# Minibinder variants against a DinB family protein

The binder covered a surface of the target, a DinB family protein from Alphaproteobacteria, where helices rich in aromatic side chains are bordered by two loops. It was a minibinder of 70 residues that met this surface with three helices and a connecting loop. All structures and effects on binding were computed, and none was tested by experiment.

Target sequence: MDVLKTRLAKTLDLTNALAEGLSADALKSHNGKAPSNPIGGQFWCLVGARESYARAFEAGRWRGFSCSLAEPGAPAAVQAALAASRDLVLARLSAAPGDLDEARQGILVDLIEHEAQHHGQLIRYFYANALPFPPAFASRYAL

Starting binder: RPPLRDLTREELAARLARVFAGFPLTSDEIQILRAWAFGDPPDARIRRAIEENIARSPLLAEVKREIEAA

Predicted structure:
């Protein structure tokens, strides 16, 4: 339980660190020719997943997807949405009983996995666009 | 005529821009349609939820059909 909470917080913080210092041009950058959204679209999915898994955690079951990030191409909007969604997730976790039921443990693992999947994708985007990794992120993934 | 996944990124972006110009879409609606079209969510649960959001909205369902037909 404490391990899941600690690992989740670290994982969320690594994502937020990636967004620091990114320009609007960086947020519009792609992974080469790959048929995917730009970096801003990656952060849109991350914010929406955090918000949706937070609702799922509160309810003890999946409640669908929504995302409050309206301008994924705007650096200030991305950073604010990542900060707010991090605080939302951690507030729900702090309000929960010390012993989590199986459904809520699964929801936390699902959120961590989703976040880490995006870390793997974003590493490729950053290399493809010669973007610098923040020190904490580079240390975590041996970059 | 080809399925969306056979389009290049530039071709898909151009098709989306052309179709979006014909509808009164909010920023949120545009982002949901882009996530569906480019296949961004790596998680099957999130992808399914996005598709369900589109299907439940008559406007988004119409825009999706226009994107597929273009």
């Amino acid at each position: 339980m404490d391990v899941l909470k600690t690992r989740l917080a670290k994982t969320l913080d690594l994502t937020n660190a990636l967004a620091e210092g990114l320009s609007a041009d960086a947020l519009k950058s792609h992974n080469g020719k790959a048929p995917s959204n730009p970096i801003g679209g990656q952060f849109w999915c991350l914010v929406g997943a955090r918000e949706s898994y937070a609702r799922a955690f509160e309810a003890g079951r999946w409640r669908g997807f929504s995302c409050s990030l309206a301008e994924p191409g705007a650096p200030a909007a991305v950073q604010a949405a990542l900060a707010a969604s991090r605080d939302l997730v951690l507030a729900r976790l702090s309000a929960a009983p010390g012993d989590l039921d199986e459904a809520r443990q699964g929801i936390l693992v699902d959120l961590i996995e989703h976040e880490a999947q995006h870390h793997g994708q974003l590493i490729r985007y950053f290399y493809a666009n010669a973007l610098p990794f923040p020190p904490a992120f580079a240390s975590r993934y041996a970059l | 005529r080809p399925p969306l996944r056979d389009l290049t990124r530039e071709e898909l972006a151009a098709r989306l821009a052309r179709v979006f110009a014909g509808f009164p879409l909010t920023s949120d609606e545009i982002q949901i349609l882009r996530a569906w079209a480019f296949g961004d969510p790596p998680d099957a649960r999130i992808r399914r939820a996005i598709e369900e959001n589109i299907a439940r909205s008559p406007l988004l369902a119409e825009v999706k059909r226009e994107i597929e037909a273009a």

Each round applied one or two swaps to the baseline, the best design up to that point. Residues belong to the binder unless marked as the target's.

## Helices 2 and 3

Round 1 made the swap A49S in helix 3, where alanine had rested against target W62 and F65. The variant ranked far higher and became the baseline. Serine formed a hydrogen bond to target W62 and lay against target G64 and F65, while R45 gained a bond to target Y53. The hydroxyl probably supplied a polar partner for the tryptophan while remaining small enough to fit.

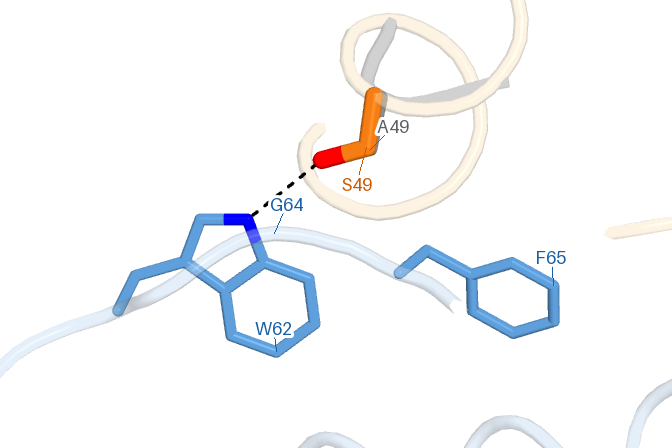
A49S beside target W62, G64 and F65, with the old side chain in gray, the new one in orange and target residues in blue. In every panel, a dashed line is a polar contact in that particular model; some don't hold up in repeat predictions, and the text doesn't count them.

Round 2 combined F38V in helix 2 with R45P in helix 3. F38 had covered target P35, S36 and N37, while R45 had leaned on target W62, hydrogen-bonded to target Y53 and formed a salt bridge with target D110. The pair was predicted to weaken binding and was dropped. Valine no longer reached target P35, and proline kept only target W62. Reduced packing or proline's strain on a helix could have been responsible.

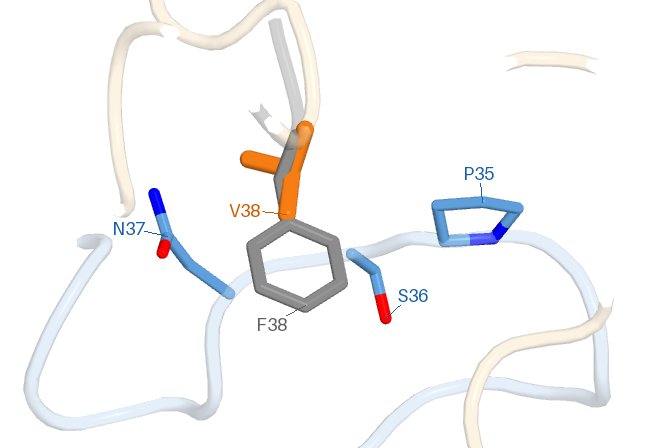
F38V with target P35, S36 and N37.

Round 3 paired L7R, at a loop residue that grazed target P35, with R45L, replacing the arginine that met target Y53, W62 and D110. The ranking hardly moved, so the baseline stayed. R7 found no steady partner, and L45 retained only target W62. This suggested that the polar bonds at position 45 were dispensable when a sizeable side chain still covered the tryptophan.

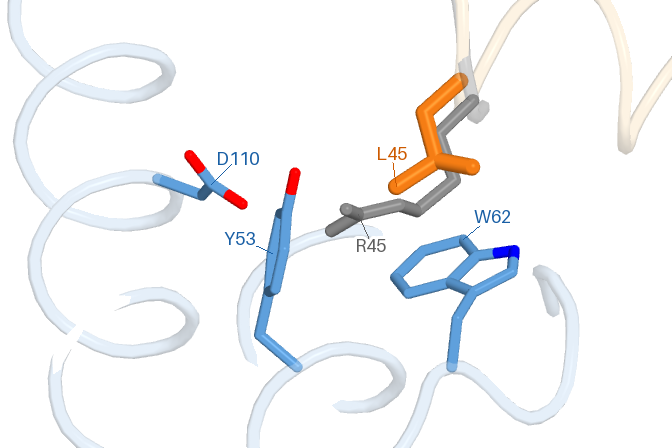
R45L with target Y53, W62 and D110.

## Helix 1 and the target's H30 loop

Round 4 introduced R9S and A13E in helix 1. R9 had touched target H30 and bonded to the backbone of target G32, whereas A13 had no steady contact. This design outperformed the baseline in silico, and both swaps were carried forward. S9 and E13 each hydrogen-bonded to target H30, and S9 also reached the backbone of target S36. L12 settled against target P35 and F38 against target H30, although S27 and R34 lost their hydrogen bonds. A closer fit around the histidine was the likely benefit, but neither swap was tested alone.

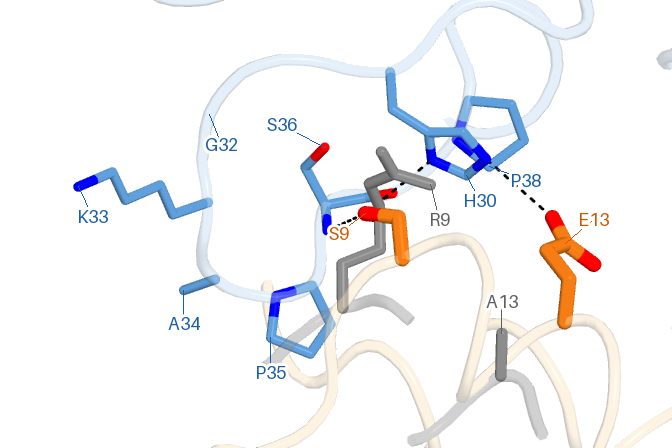
R9S and A13E along the target loop containing H30, G32, P35 and S36.

## The middle of the interface

Round 5 tested P42Q in the loop between helices 2 and 3, where proline had sat against target H114, Q117 and H118. Predicted binding was essentially unchanged, and the swap was not kept. Glutamine only brushed target Q117 and Q121. New contacts of P41 with target C45 and of I50 with target W44 may have offset the loss.

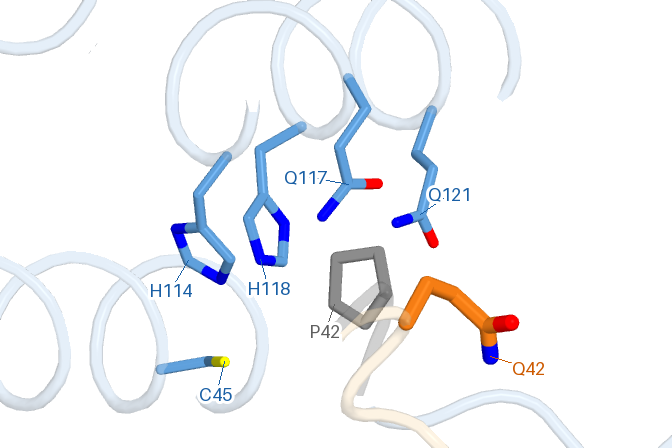
P42Q near target H114, Q117, H118 and Q121.

In round 6, Q31M replaced a helix 2 glutamine lying against target W44 and P72. The variant ranked level with the baseline, which remained in place. Methionine touched the same two residues, so a nonpolar chain of similar length apparently served as well as the amide.

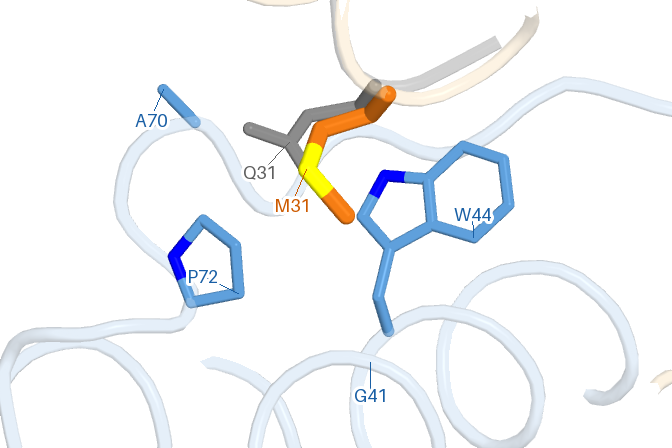
Q31M with target W44, A70 and P72.

Round 7 made the single swap R45S, at the position contacting target Y53, W62 and D110. It was predicted to weaken binding sharply and was discarded. Serine lost all three partners and only skimmed target K28, which suggested a shifted pose. D43 also lost target H114, and helix 1 gave up some contacts. Since leucine had been tolerated here, the loss of bulk against target W62 was a likelier cause than the loss of charge.

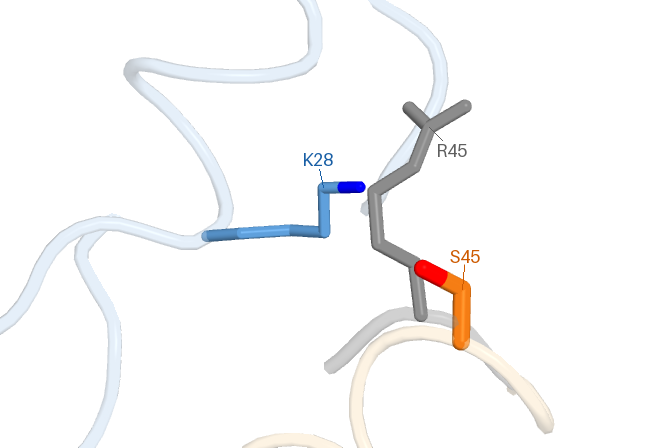
R45S near target K28, with the old binder laid onto the new pose.

Round 8 tried A35S at a helix 2 alanine facing target W44. The swap was expected neither to help nor to hurt, and alanine stayed. Serine kept the same contact without adding a hydrogen bond to the target, so its hydroxyl seemed to fit but contribute little.

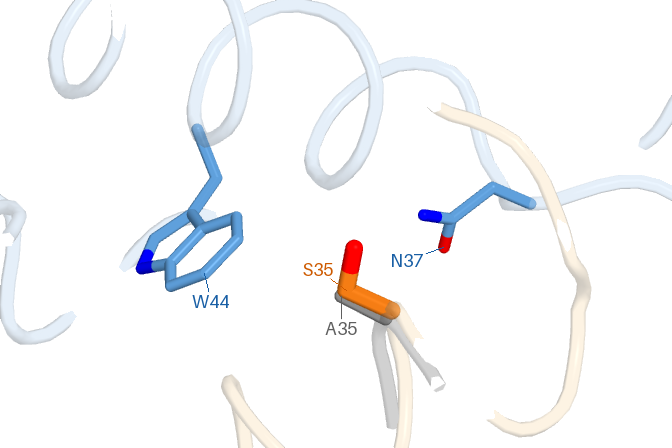
A35S with target N37 and W44.

## Around target P35 and F65

Round 9 combined F38H with N53L. F38 had spanned target H30, P35, S36 and N37, and N53 in helix 3 had bonded to the backbone of target F65. The design ranked far lower and was set aside. Histidine bonded to the backbone of target S36 but left target H30 and P35, and both S9 and E13 lost their bonds to target H30. L53 scarcely reached target F65. Disruption around the target's H30 loop was a plausible cause, though the leucine could have contributed.

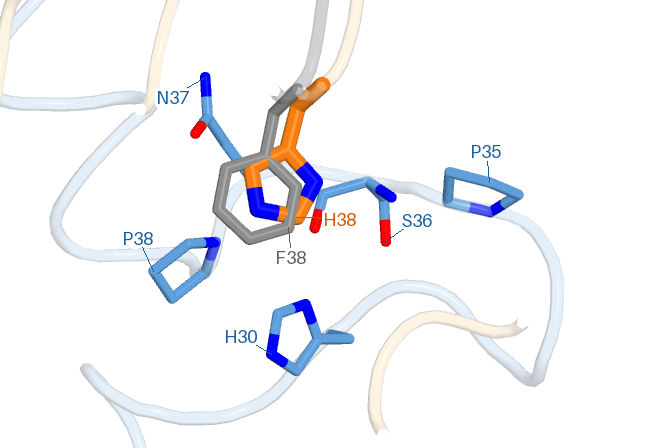
F38H with target H30, P35, S36 and N37.

Round 10 placed L12M in helix 1, where leucine had rested on target P35. With no real difference in rank, the baseline was retained. Methionine met that proline only lightly, while S9 added a bond to target S36. Close packing at position 12 appeared to be optional.

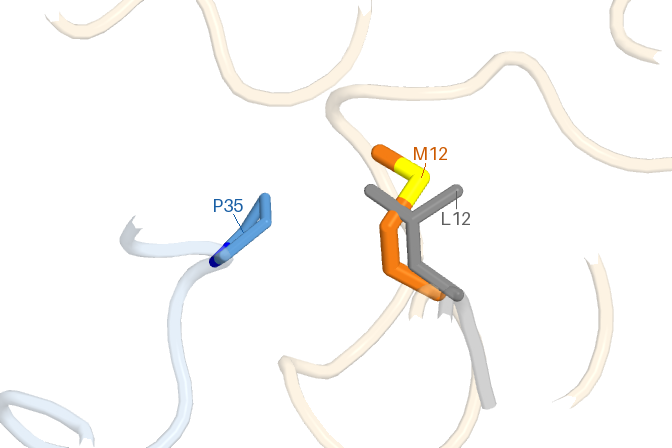
L12M beside target P35.

Round 11 brought together D40M and I46W. Loop residue D40 had bonded to both the backbone and side chain of target N37, and I46 in helix 3 had nestled among target A49, W62, F65 and H114. In silico, the pair underperformed by a wide margin, and neither swap was kept. Methionine touched target N37 and C45 without those hydrogen bonds. Tryptophan lay against target C45, G48, A49 and F65, having left target W62 and H114. Lost polar anchoring, an oversized ring or both could explain the drop.

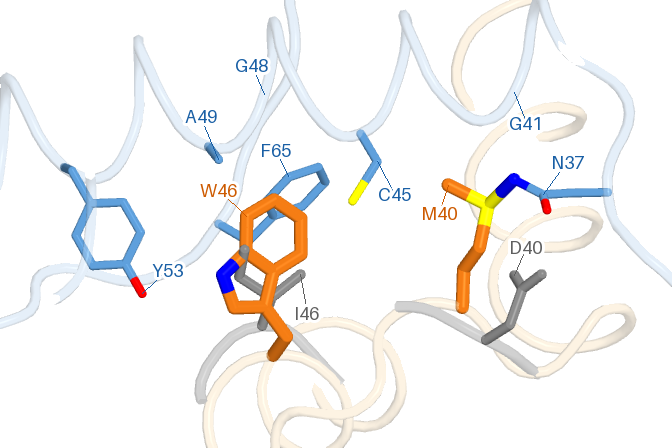
I46W and D40M with target N37, C45, G48, A49 and F65.

## The binder's N-terminal segment and helical face

Round 12 made the swap R1G at the N-terminus, which had no lasting contact with the target. The variant ranked about the same and was not adopted. Glycine had no partner either, as expected for a position outside the interface.

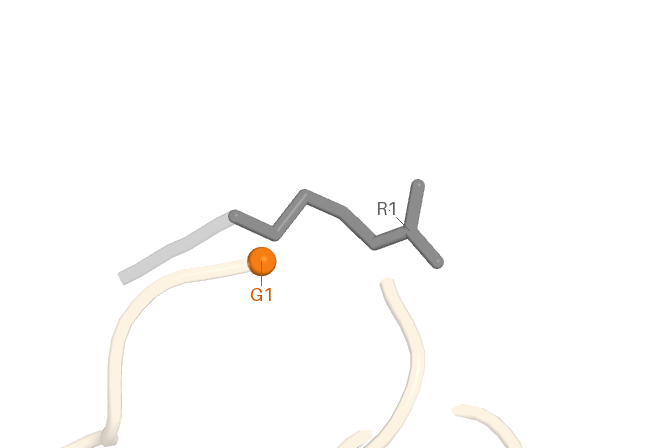
R1G, with no target residue close enough to be drawn.

Round 13 paired R34K with I46L. R34 in helix 2 had grazed target N37 and P38, while I46 had contacted target A49, W62, F65 and H114. Together the swaps were expected to hurt, so the baseline stood. Lysine made no steady contact, leucine lost target A49, and the bonds from S9 and E13 to target H30 disappeared. Isoleucine's branching may have suited the pocket better, but an effect of the lysine could not be excluded.

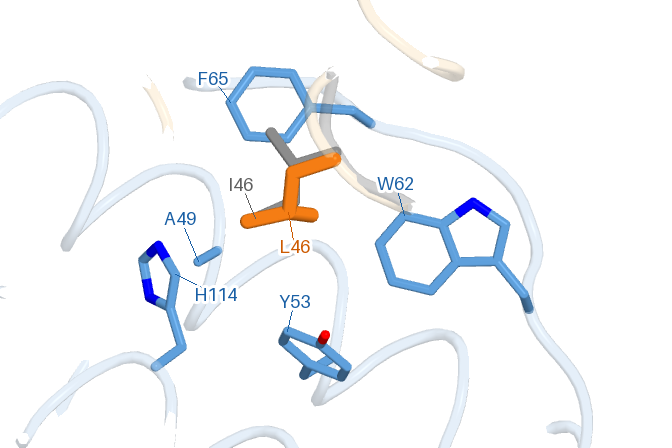
I46L among target A49, Y53, W62, F65 and H114.

Round 14 tested S9T with P42L. S9 had bonded to target H30 and the backbone of target S36, and P42 had lain against target H114, Q117 and H118. Predicted binding held steady, and the swaps were left out. Threonine gave up the histidine bond but bonded to the target backbone at K33, A34 and S36. Leucine made only glancing contact with target Q117, again suggesting that the proline's packing was not essential.

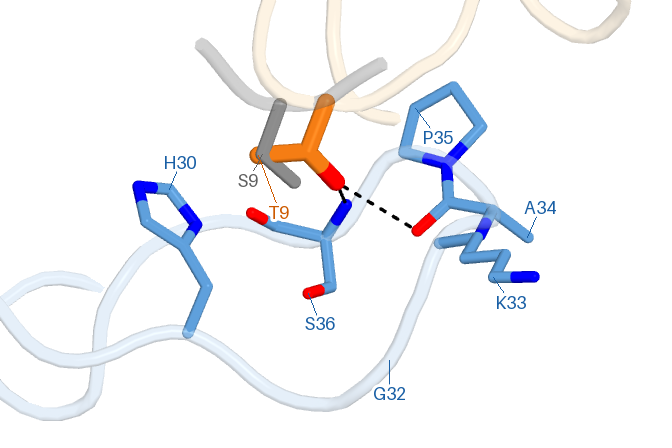
S9T with target H30, K33, A34 and S36.

In round 15, R5A changed a loop residue that brushed target P35, and N53K replaced the asparagine bonded to the backbone of target F65. The design performed on a par with the baseline in silico and did not replace it. A5 still brushed the proline, while K53 lost the bond and only skimmed target F65 and S66. That bond therefore seemed unlikely to explain the large drop in round 9 by itself.

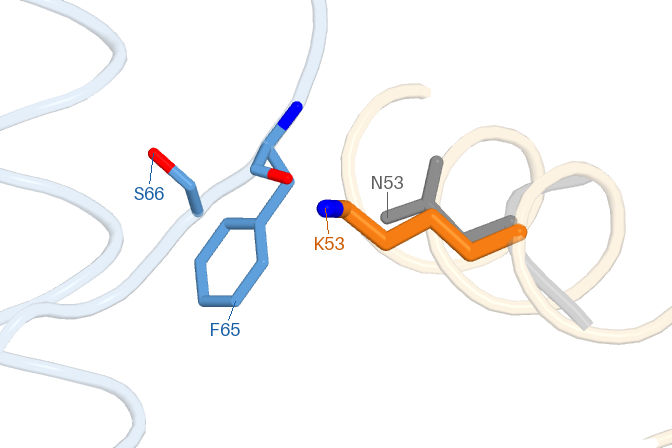
N53K beside target F65 and S66.

## Target W44 and the flanking loops

Round 16 combined Q31N with P41I. Q31 had lain against target W44 and P72, and loop residue P41 had lightly touched target C45. The pair was predicted to strengthen binding and became the new baseline. Asparagine kept both contacts and added hydrogen bonds to the backbone of target L69 and A70, while I41 remained at the fringe of target C45. Elsewhere D40 bonded to target Y125 and I50 met target W44, although S9 lost its bond to target H30. The shorter amide probably lined up better with the target backbone, but its share could not be separated from that of P41I.

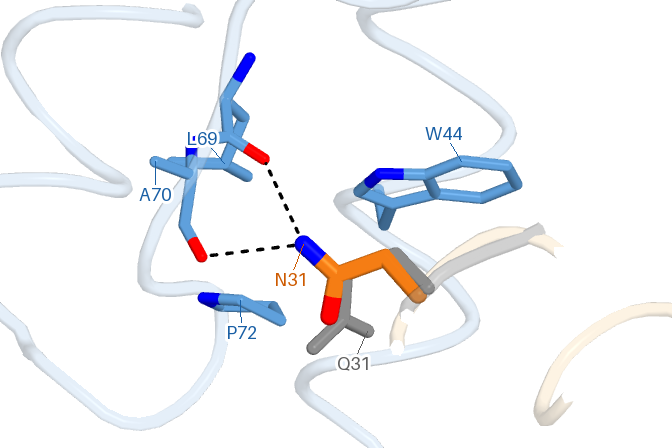
Q31N with target W44, L69, A70 and P72.

Round 17 tried R5M, where arginine had made slight contact with target P35. The ranking was about the same, and arginine was retained. Methionine's contact was just as slight, which, together with the earlier alanine variant, suggested that this side chain mattered little.

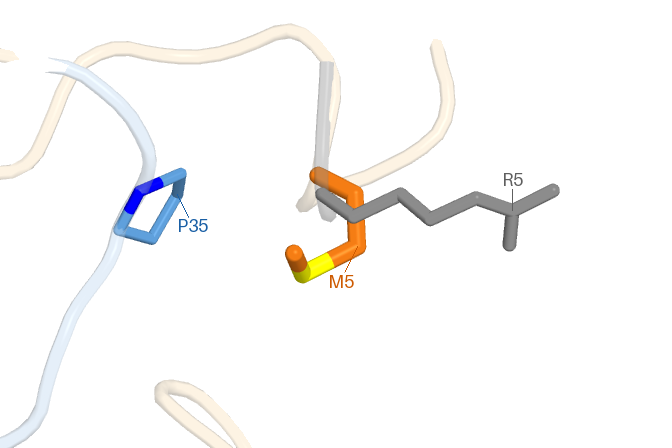
R5M beside target P35.

## What the target surface favored

The best design came from round 16 and carried R9S, A13E, Q31N, P41I and A49S. It ranked far higher than the start, and its interface was predicted with confidence.

Final binder: RPPLRDLTSEELEARLARVFAGFPLTSDEINILRAWAFGDIPDARIRRSIEENIARSPLLAEVKREIEAA

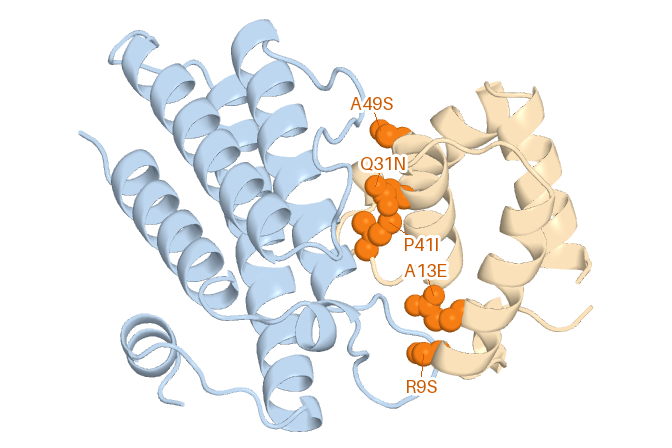
The whole final complex, with the target in pale blue, the binder in pale orange and side chains that differ from the start as orange spheres.

The predictions favored a helix 3 fitted closely to target W62 and F65. That meant a small hydrogen-bonding serine at 49, a side chain at 45 large enough to cover the tryptophan, such as arginine or leucine, and probably isoleucine at 46. Target W44 was covered by N31, I32, a small residue at 35 and I50.

Along the target's loops, the preferred designs combined short polar side chains with an aromatic ring. Serine or threonine at 9, E13 and F38 gathered around target H30, D40 bonded to target N37 and Y125, and N31 reached the backbone of target L69 and A70. These preferences rested mostly on paired swaps. Positions 1, 5, 12 and 42 tolerated the replacements tried.

The clearest thing to avoid, according to the predictions, was shrinking position 45 to serine. Designs also ranked lower with proline at 45, valine or histidine at 38, methionine at 40, or tryptophan or leucine at 46, although each of those arrived alongside another swap.